The site on this target, the ribonuclease P protein component from Carboxylicivirga, posed a mixed chemical problem. Its strands exposed hydrophobic side chains and backbone groups among arginines, lysines and acidic residues, so a binder had to cover greasy surface without burying unpaired charges.

Target sequence: MEQQRFTFKKQERLCSRDTIQSLFDKGQSFVKYPFRVTYMELDKNEKADAQILVSVSKRRFKRAYKRNRLKRLIREAYRLNKHQLTDELKERNVKLAIAFIYLPTEILDYTSIEKAMQKALKRVGKEALSDG

The starting binder, an antibody Fv: VH: QVQLVQSGAEVKKPGASVKVSCKASGYTFAAYFVHWVRQAPGQGLEWMGRIDPLLDIIKYAPRLQDRVTMTRDTSTSTVYMELSSLRSEDTAVYYCARGDGDSLNSLAYWGQGTTVTVSS VL: DVVMTQSPLSLPVTLGQPASISCKSSQSVQNSFGTNQFNWFQQRPGQSPRRLIYEASNRDSGVPDRFSGSGSGTDFTLKISRVEAEDVGVYYCMQHRLYPFTFGQGTRLEIK

This is the structural model for those sequences.
Amino acid sequence: MEQQRFTFKKQERLCSRDTIQSLFDKGQSFVKYPFRVTYMELDKNEKADAQILVSVSKRRFKRAYKRNRLKRLIREAYRLNKHQLTDELKERNVKLAIAFIYLPTEILDYTSIEKAMQKALKRVGKEALSDG
Amino acid sequence: QVQLVQSGAEVKKPGASVKVSCKASGYTFAAYFVHWVRQAPGQGLEWMGRIDPLLDIIKYAPRLQDRVTMTRDTSTSTVYMELSSLRSEDTAVYYCARGDGDSLNSLAYWGQGTTVTVSS
Amino acid sequence: DVVMTQSPLSLPVTLGQPASISCKSSQSVQNSFGTNQFNWFQQRPGQSPRRLIYEASNRDSGVPDRFSGSGSGTDFTLKISRVEAEDVGVYYCMQHRLYPFTFGQGTRLEIK
Repeated sequence: MEQQRFTFKKQERLCSRDTIQSLFDKGQSFVKYPFRVTYMELDKNEKADAQILVSVSKRRFKRAYKRNRLKRLIREAYRLNKHQLTDELKERNVKLAIAFIYLPTEILDYTSIEKAMQKALKRVGKEALSDG
Repeated sequence: QVQLVQSGAEVKKPGASVKVSCKASGYTFAAYFVHWVRQAPGQGLEWMGRIDPLLDIIKYAPRLQDRVTMTRDTSTSTVYMELSSLRSEDTAVYYCARGDGDSLNSLAYWGQGTTVTVSS
Repeated sequence: DVVMTQSPLSLPVTLGQPASISCKSSQSVQNSFGTNQFNWFQQRPGQSPRRLIYEASNRDSGVPDRFSGSGSGTDFTLKISRVEAEDVGVYYCMQHRLYPFTFGQGTRLEIK
């Protein structure tokens, strides 16, 4: 279901197998608990300014409904908070692939997930758009 | 508080295998890559590969990829490196090392090393 | 493979004097965001390596401020402003930009 103000379109989903492999091969990684975040620059001709992947371990969350609930919470946190990063990416003509990898063995509450998402996005912007 | 404790010294004959363990403590085991680096006597450092304990994704140095296997046991927070078809030139100190939260490929913390001696 | 070339390989220094170690890479170790994927390590006699400098210029926690790193891309320098007896050991540069990750040959620092 698409919310009126903050959409999450298909082109914002990281789906390319080759790009995902390249991201985990060559991407920059940092930890901002509960996430490990991996990102890399994409070709400037990509349609979306950012393409994201949310990863939740099947080994840690064996029930599909728990994984899907967690992915939905994480995607919602991204969707509501992405604009400060994506607006700057567009202005600077930078395209990114970003993976959010969930680290805990339990589902944290939405408030904790959203605060961490805000901090993760801020760090990605600082790192990826720095002139230094 | 971050600690990487490795298994003890090993003496092996050519053609054998060795499996070195690296037990991690003081941090969230799955969050960080673990790397293996070796050092032959009087020589420099050689990167052997790394494992992502979360995703079980491994990157091996091409020179060694046919003989090295890296695994992990999340229940004991332990990473393993197994080197097969040992030769005398595999005599070295073997280190595990962990990345840090700002860069998972930057070897911030090191184990104490495990001496492996290969002699006939 | 990215070749990391250190000079000098042997560095005798008088106590209290400065020391400088060069490391050159055969390819840029700077990523697309401008970050140097480059570390300096110290290995004291009989010990494991210890990271001194990350991202070419950032001192690790607990590393004395007499150590400094500089450079970018392919040319890097580690400086010790005033060598102390505890600085004896071998110093290695390392790149983690391109697989396989590679180290320089090492620079042995000794007090003369």

Residues were numbered sequentially along each chain, not by an antibody convention. Nothing was tested at the bench; all structures and effects on binding were computed predictions.

## Candidate 1: heavy D102N

Heavy D102, in CDR-H3, formed a salt bridge with target R123. Once it became asparagine, the binder was predicted to grip about as tightly as the starting design, which remained the current lead. N102 hydrogen-bonded to the same arginine, suggesting that a neutral polar partner could stand in for the charge.

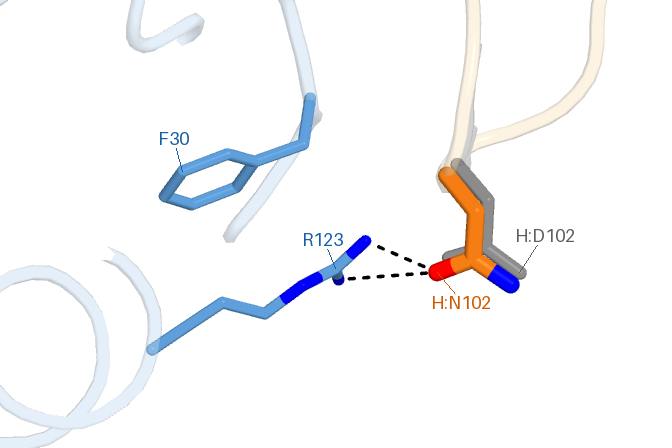
Heavy D102N, with the old side chain in gray, the new one in orange, and target F30 and R123 in blue. Each close-up shows one of several predicted models, with close polar atoms joined by dashes; the text follows the consensus of the predictions, so the two can differ.

## Candidate 2: light Y99A

Light Y99, in CDR-L3, only grazed target D25. The alanine variant was predicted to be a stronger binder and became the current lead. A99 made no persistent target contact, but heavy L104 gained a backbone-to-backbone hydrogen bond with target S29. Removing the bulky ring may have let CDR-H3 settle against that strand.

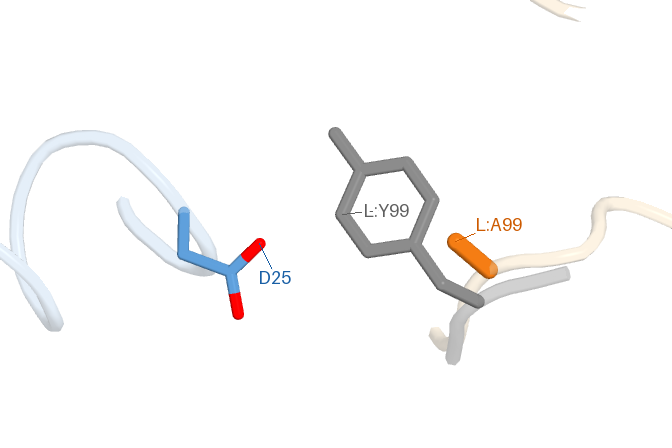
Light Y99A beside target D25.

## Candidate 3: heavy Y32K

Heavy Y32, in CDR-H1, rested against target V31. With lysine there, predicted binding dropped sharply. K32 still reached the valine, but the backbone bond between heavy L104 and target S29 was lost. A flexible, charged side chain was probably a poor substitute for a ring on this hydrophobic spot.

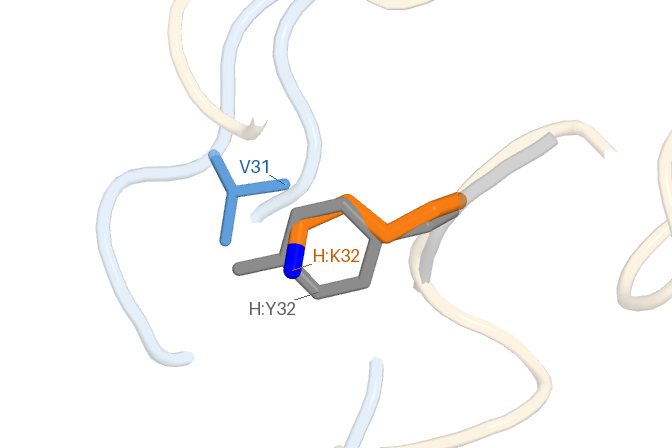
Heavy Y32K beside target V31.

## Candidate 4: heavy L55W

Heavy L55, in CDR-H2, lay against F24 on a target helix. Once it became tryptophan, the modelled grip was looser than the current lead's. W55 met target I101 instead of F24, and heavy L104 lost its backbone bond to target S29. The larger ring apparently could not sit where leucine had.

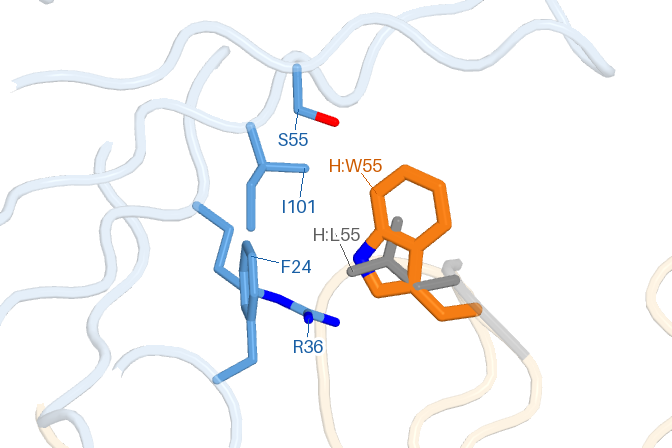
Heavy L55W among target F24, R36, S55 and I101.

## Candidate 5: heavy G101E

Heavy G101, in CDR-H3, hydrogen-bonded backbone to backbone with target V31. The glutamate variant was computed to bind more strongly, and the change joined light Y99A in the current lead. E101 kept the bond and also packed against the valine, while light S32 gained a hydrogen bond to target E41. The added packing, and perhaps a less flexible loop, could explain the gain.

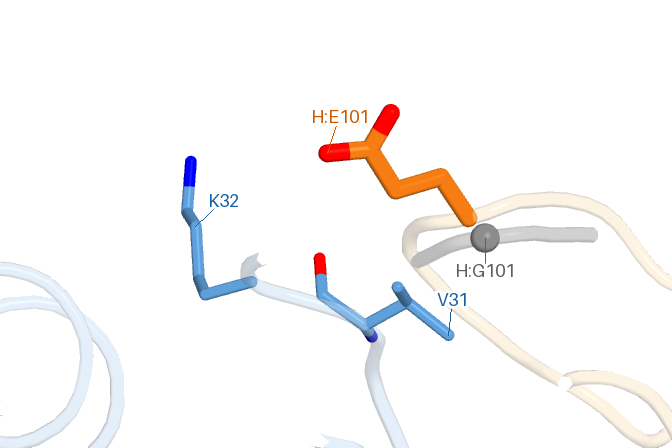
Heavy G101E with target V31 and K32.

## Candidate 6: heavy L104R

Heavy L104, in CDR-H3, nestled against target S29 and R36. Given arginine, predicted binding fell steeply. The binder could no longer be placed reliably on the target, so no new contacts could be read. Putting a positive charge where leucine had touched an arginine was the likely cause.

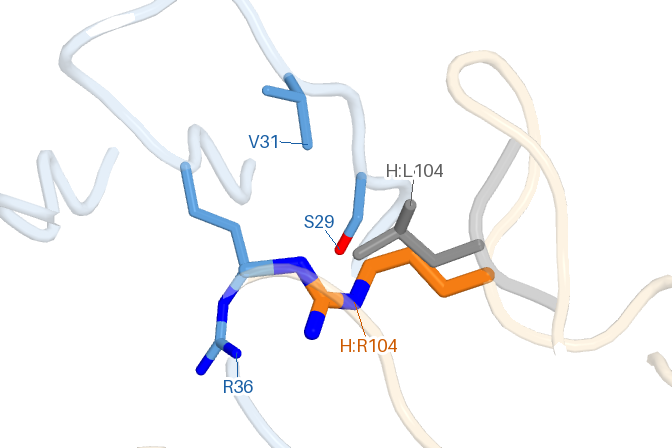
Heavy L104R with target S29, V31 and R36.

## Candidate 7: heavy F33S

Heavy F33, in CDR-H1, made only glancing contact with target S29 and R36. Once it became serine, the binder was expected to hold more loosely than the current lead. S33 brushed only the arginine, and heavy L54 lost contact with target R60. The ring may have braced neighbouring loops despite touching little of the target.

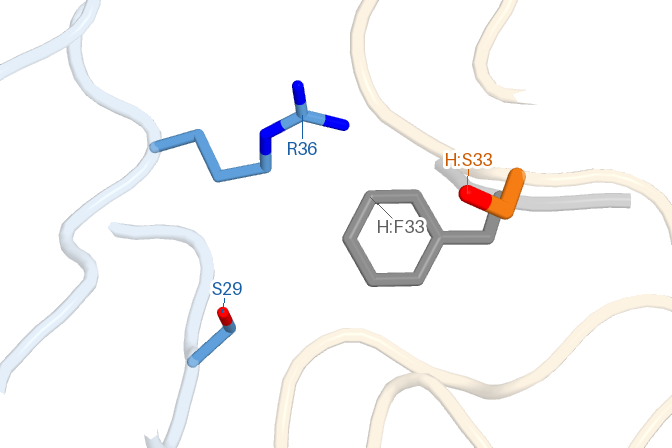
Heavy F33S beside target S29 and R36.

## Candidate 8: heavy A31F

Heavy A31, in CDR-H1, made a backbone hydrogen bond to target R36 and touched target L103. The phenylalanine variant was predicted to be a far weaker binder. F31 kept both interactions and added target Y33, so the contacts did not explain the loss. Crowding was one possibility.

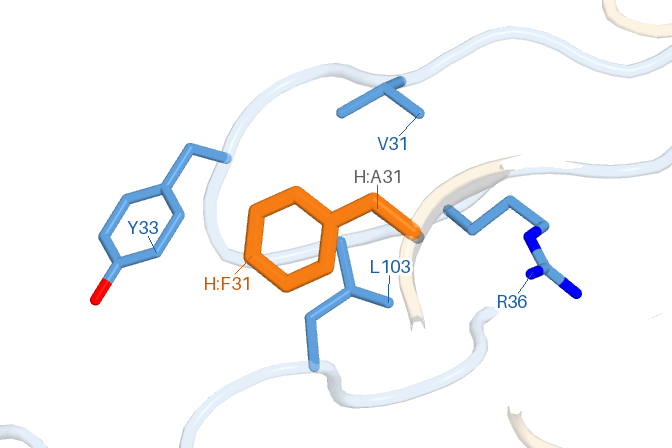
Heavy A31F among target V31, Y33, R36 and L103.

## Candidate 9: heavy L104F

Phenylalanine replaced heavy L104, the leucine lying against target S29 and R36. Modelled binding dropped far below the current lead's. F104 touched target S29, F30, V31 and R36, while heavy L54 shifted from target R60 to R36. The rigid ring may have reached more surface at the expense of the surrounding fit.

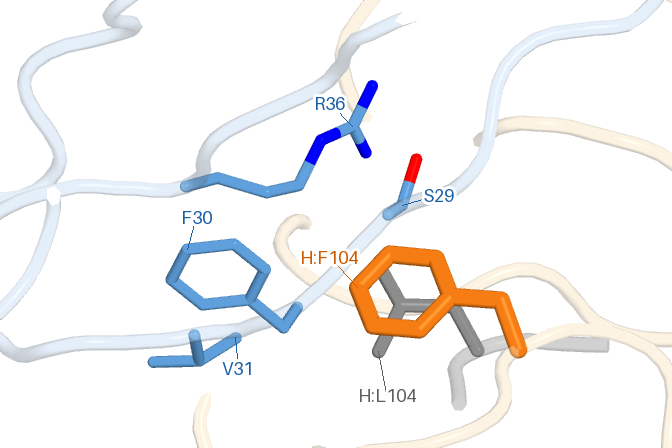
Heavy L104F among target S29, F30, V31 and R36.

## Candidate 10: heavy D52S

Heavy D52, in CDR-H2, formed a salt bridge with target R36. Once it became serine, the predicted grip was far looser, and no dependable binding arrangement emerged. A short, neutral side chain probably could not compensate an arginine that the binder was shielding from water.

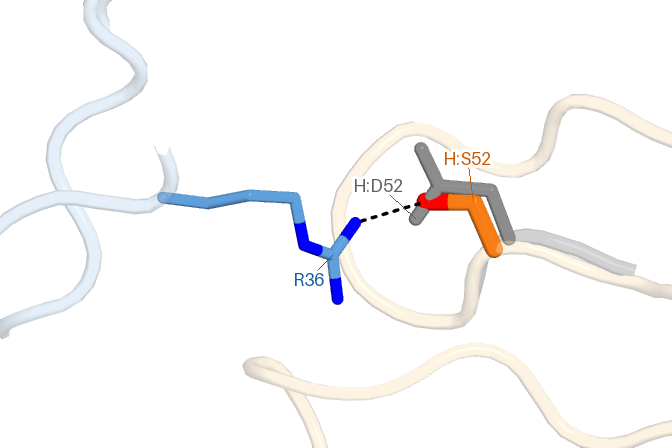
Heavy D52S beside target R36.

## Candidate 11: heavy L104I

Heavy L104, in contact with target S29 and R36, was exchanged for its isomer. The isoleucine variant was computed to be a weaker binder. I104 kept target S29 but lost R36, and the hydrogen bond from light S32 to target E41 disappeared. With size and hydrophobicity nearly unchanged, branching closer to the backbone seemed responsible.

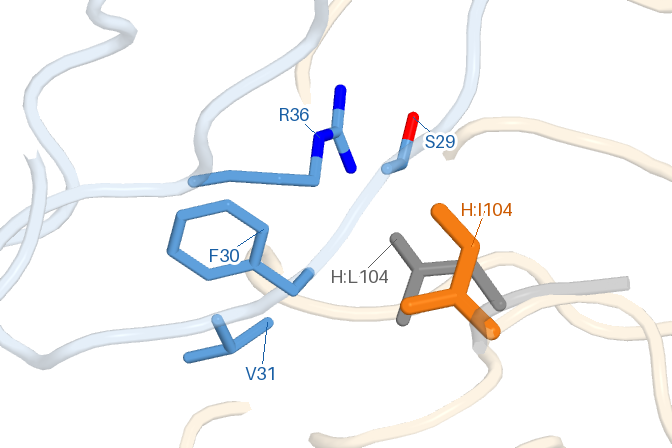
Heavy L104I with target S29, F30, V31 and R36.

## Candidate 12: heavy L54H

Heavy L54, in CDR-H2, leaned on R60 in a target loop. With histidine there, predicted binding declined. H54 contacted target I101 instead, and hydrogen bonds were lost from heavy A31 to target R36 and from light S32 to target E41. Leucine probably suited the arginine's hydrocarbon stem better than a polar ring did.

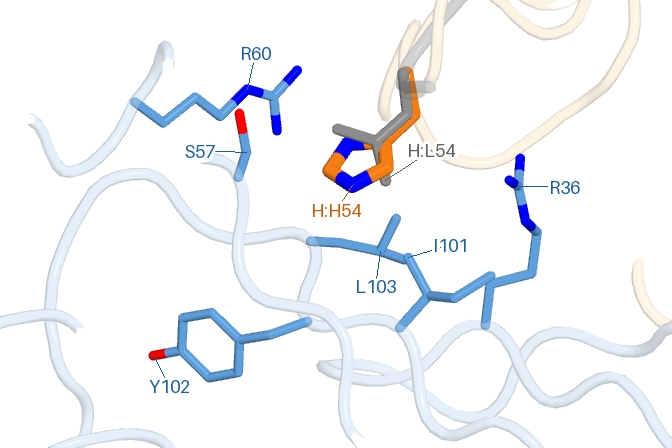
Heavy L54H among target R36, S57, R60, I101, Y102 and L103.

## Candidate 13: heavy A31K

Heavy A31 touched target L103 and bonded through its backbone to target R36. Once it became lysine, the binder was expected to grip far more loosely. K31 lay against target V31, Y33 and L103 but lacked the backbone bond, and light N31 lost its packing against target Q28. Together with the phenylalanine result, this suggested a limit on size, whatever the charge.

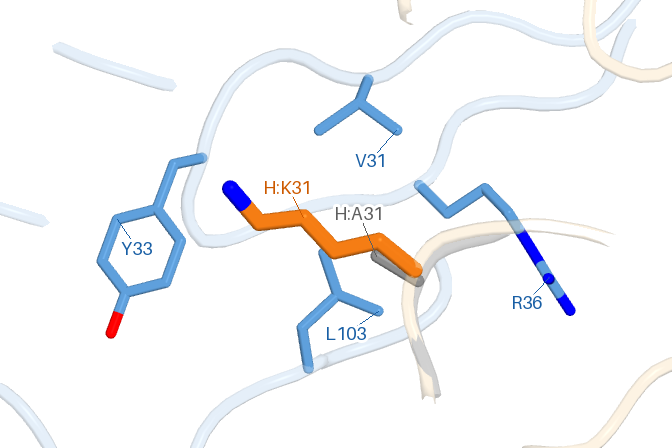
Heavy A31K with target V31, Y33, R36 and L103.

## Candidate 14: heavy S103R

Heavy S103, in CDR-H3, scarcely reached target S29. The arginine variant was predicted to be a stronger binder and became the current lead. R103 also only skimmed that serine, so direct contacts did not account for the improvement.

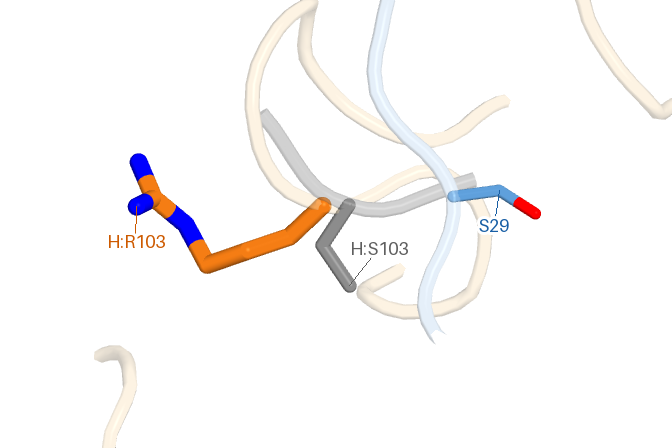
Heavy S103R beside target S29.

## Candidate 15: heavy Y32R

Arginine replaced heavy Y32, whose ring covered target V31. Computed binding fell far below the current lead's. R32 still touched the valine, but heavy E101 no longer packed there. Heavy D102 traded its backbone hydrogen bond to target R123 for packing, and heavy L104 lost its backbone bond to target S29. As with lysine, exchanging the ring for a positive side chain seemed to unsettle CDR-H3.

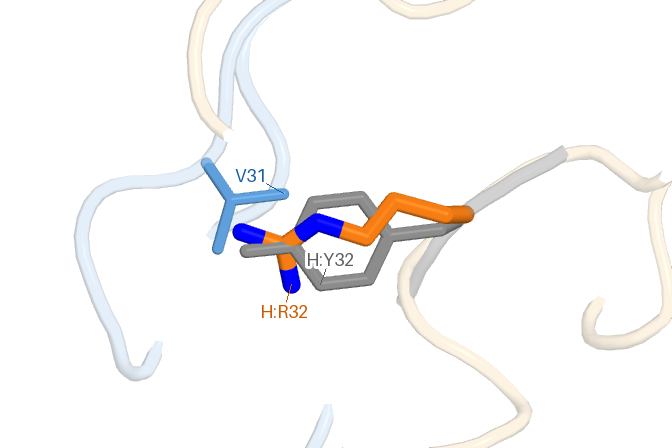
Heavy Y32R beside target V31.

## The final lead

The best design was light Y99A + heavy G101E + heavy S103R, predicted to bind far more strongly than the starting Fv.

Final sequence: VH: QVQLVQSGAEVKKPGASVKVSCKASGYTFAAYFVHWVRQAPGQGLEWMGRIDPLLDIIKYAPRLQDRVTMTRDTSTSTVYMELSSLRSEDTAVYYCARGDEDRLNSLAYWGQGTTVTVSS VL: DVVMTQSPLSLPVTLGQPASISCKSSQSVQNSFGTNQFNWFQQRPGQSPRRLIYEASNRDSGVPDRFSGSGSGTDFTLKISRVEAEDVGVYYCMQHRLAPFTFGQGTRLEIK

Its interface was modelled with confidence and included a salt bridge between heavy E101 and target K32.

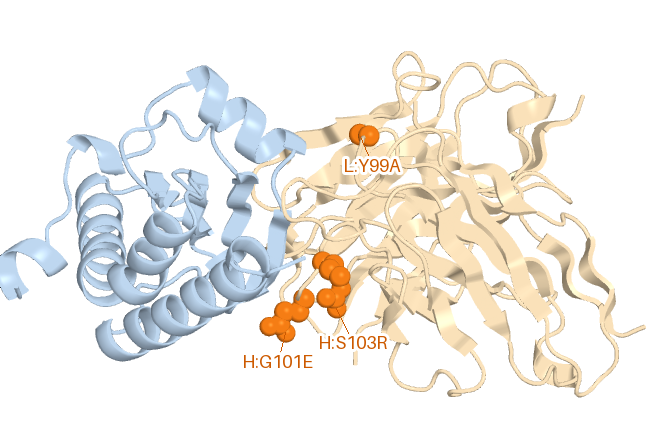
The whole final complex, with the target pale blue, the binder pale orange and the side chains changed from the start as orange spheres.

## What this target wanted from a binder

The predictions favored a CDR-H3 lying along the target strand, with heavy 101 and 104 bonded backbone to backbone with target V31 and S29. Glutamate outperformed glycine at heavy 101, and leucine at heavy 104 outperformed charged, aromatic and differently branched replacements. Around target R36, they favored an acid at heavy 52, a small residue at heavy 31 and phenylalanine at heavy 33. Tyrosine at heavy 32 and leucines at heavy 54 and 55 were also best retained.

Heavy 102 accepted aspartate or asparagine opposite target R123. Alanine at light 99 and arginine at heavy 103 improved predicted binding with little direct contact. Light F33, spread over target residues including Y39, M40 and L96, and the salt bridge from heavy K59 to target D25 appeared in both the starting and final designs, but neither position was varied.

The predictions argued against bulk at heavy 31 or 55, positive charge at heavy 32 or 104, and leaving target R36 without its acidic partner. They also gave no reason to enlarge a side chain merely to touch more of the target.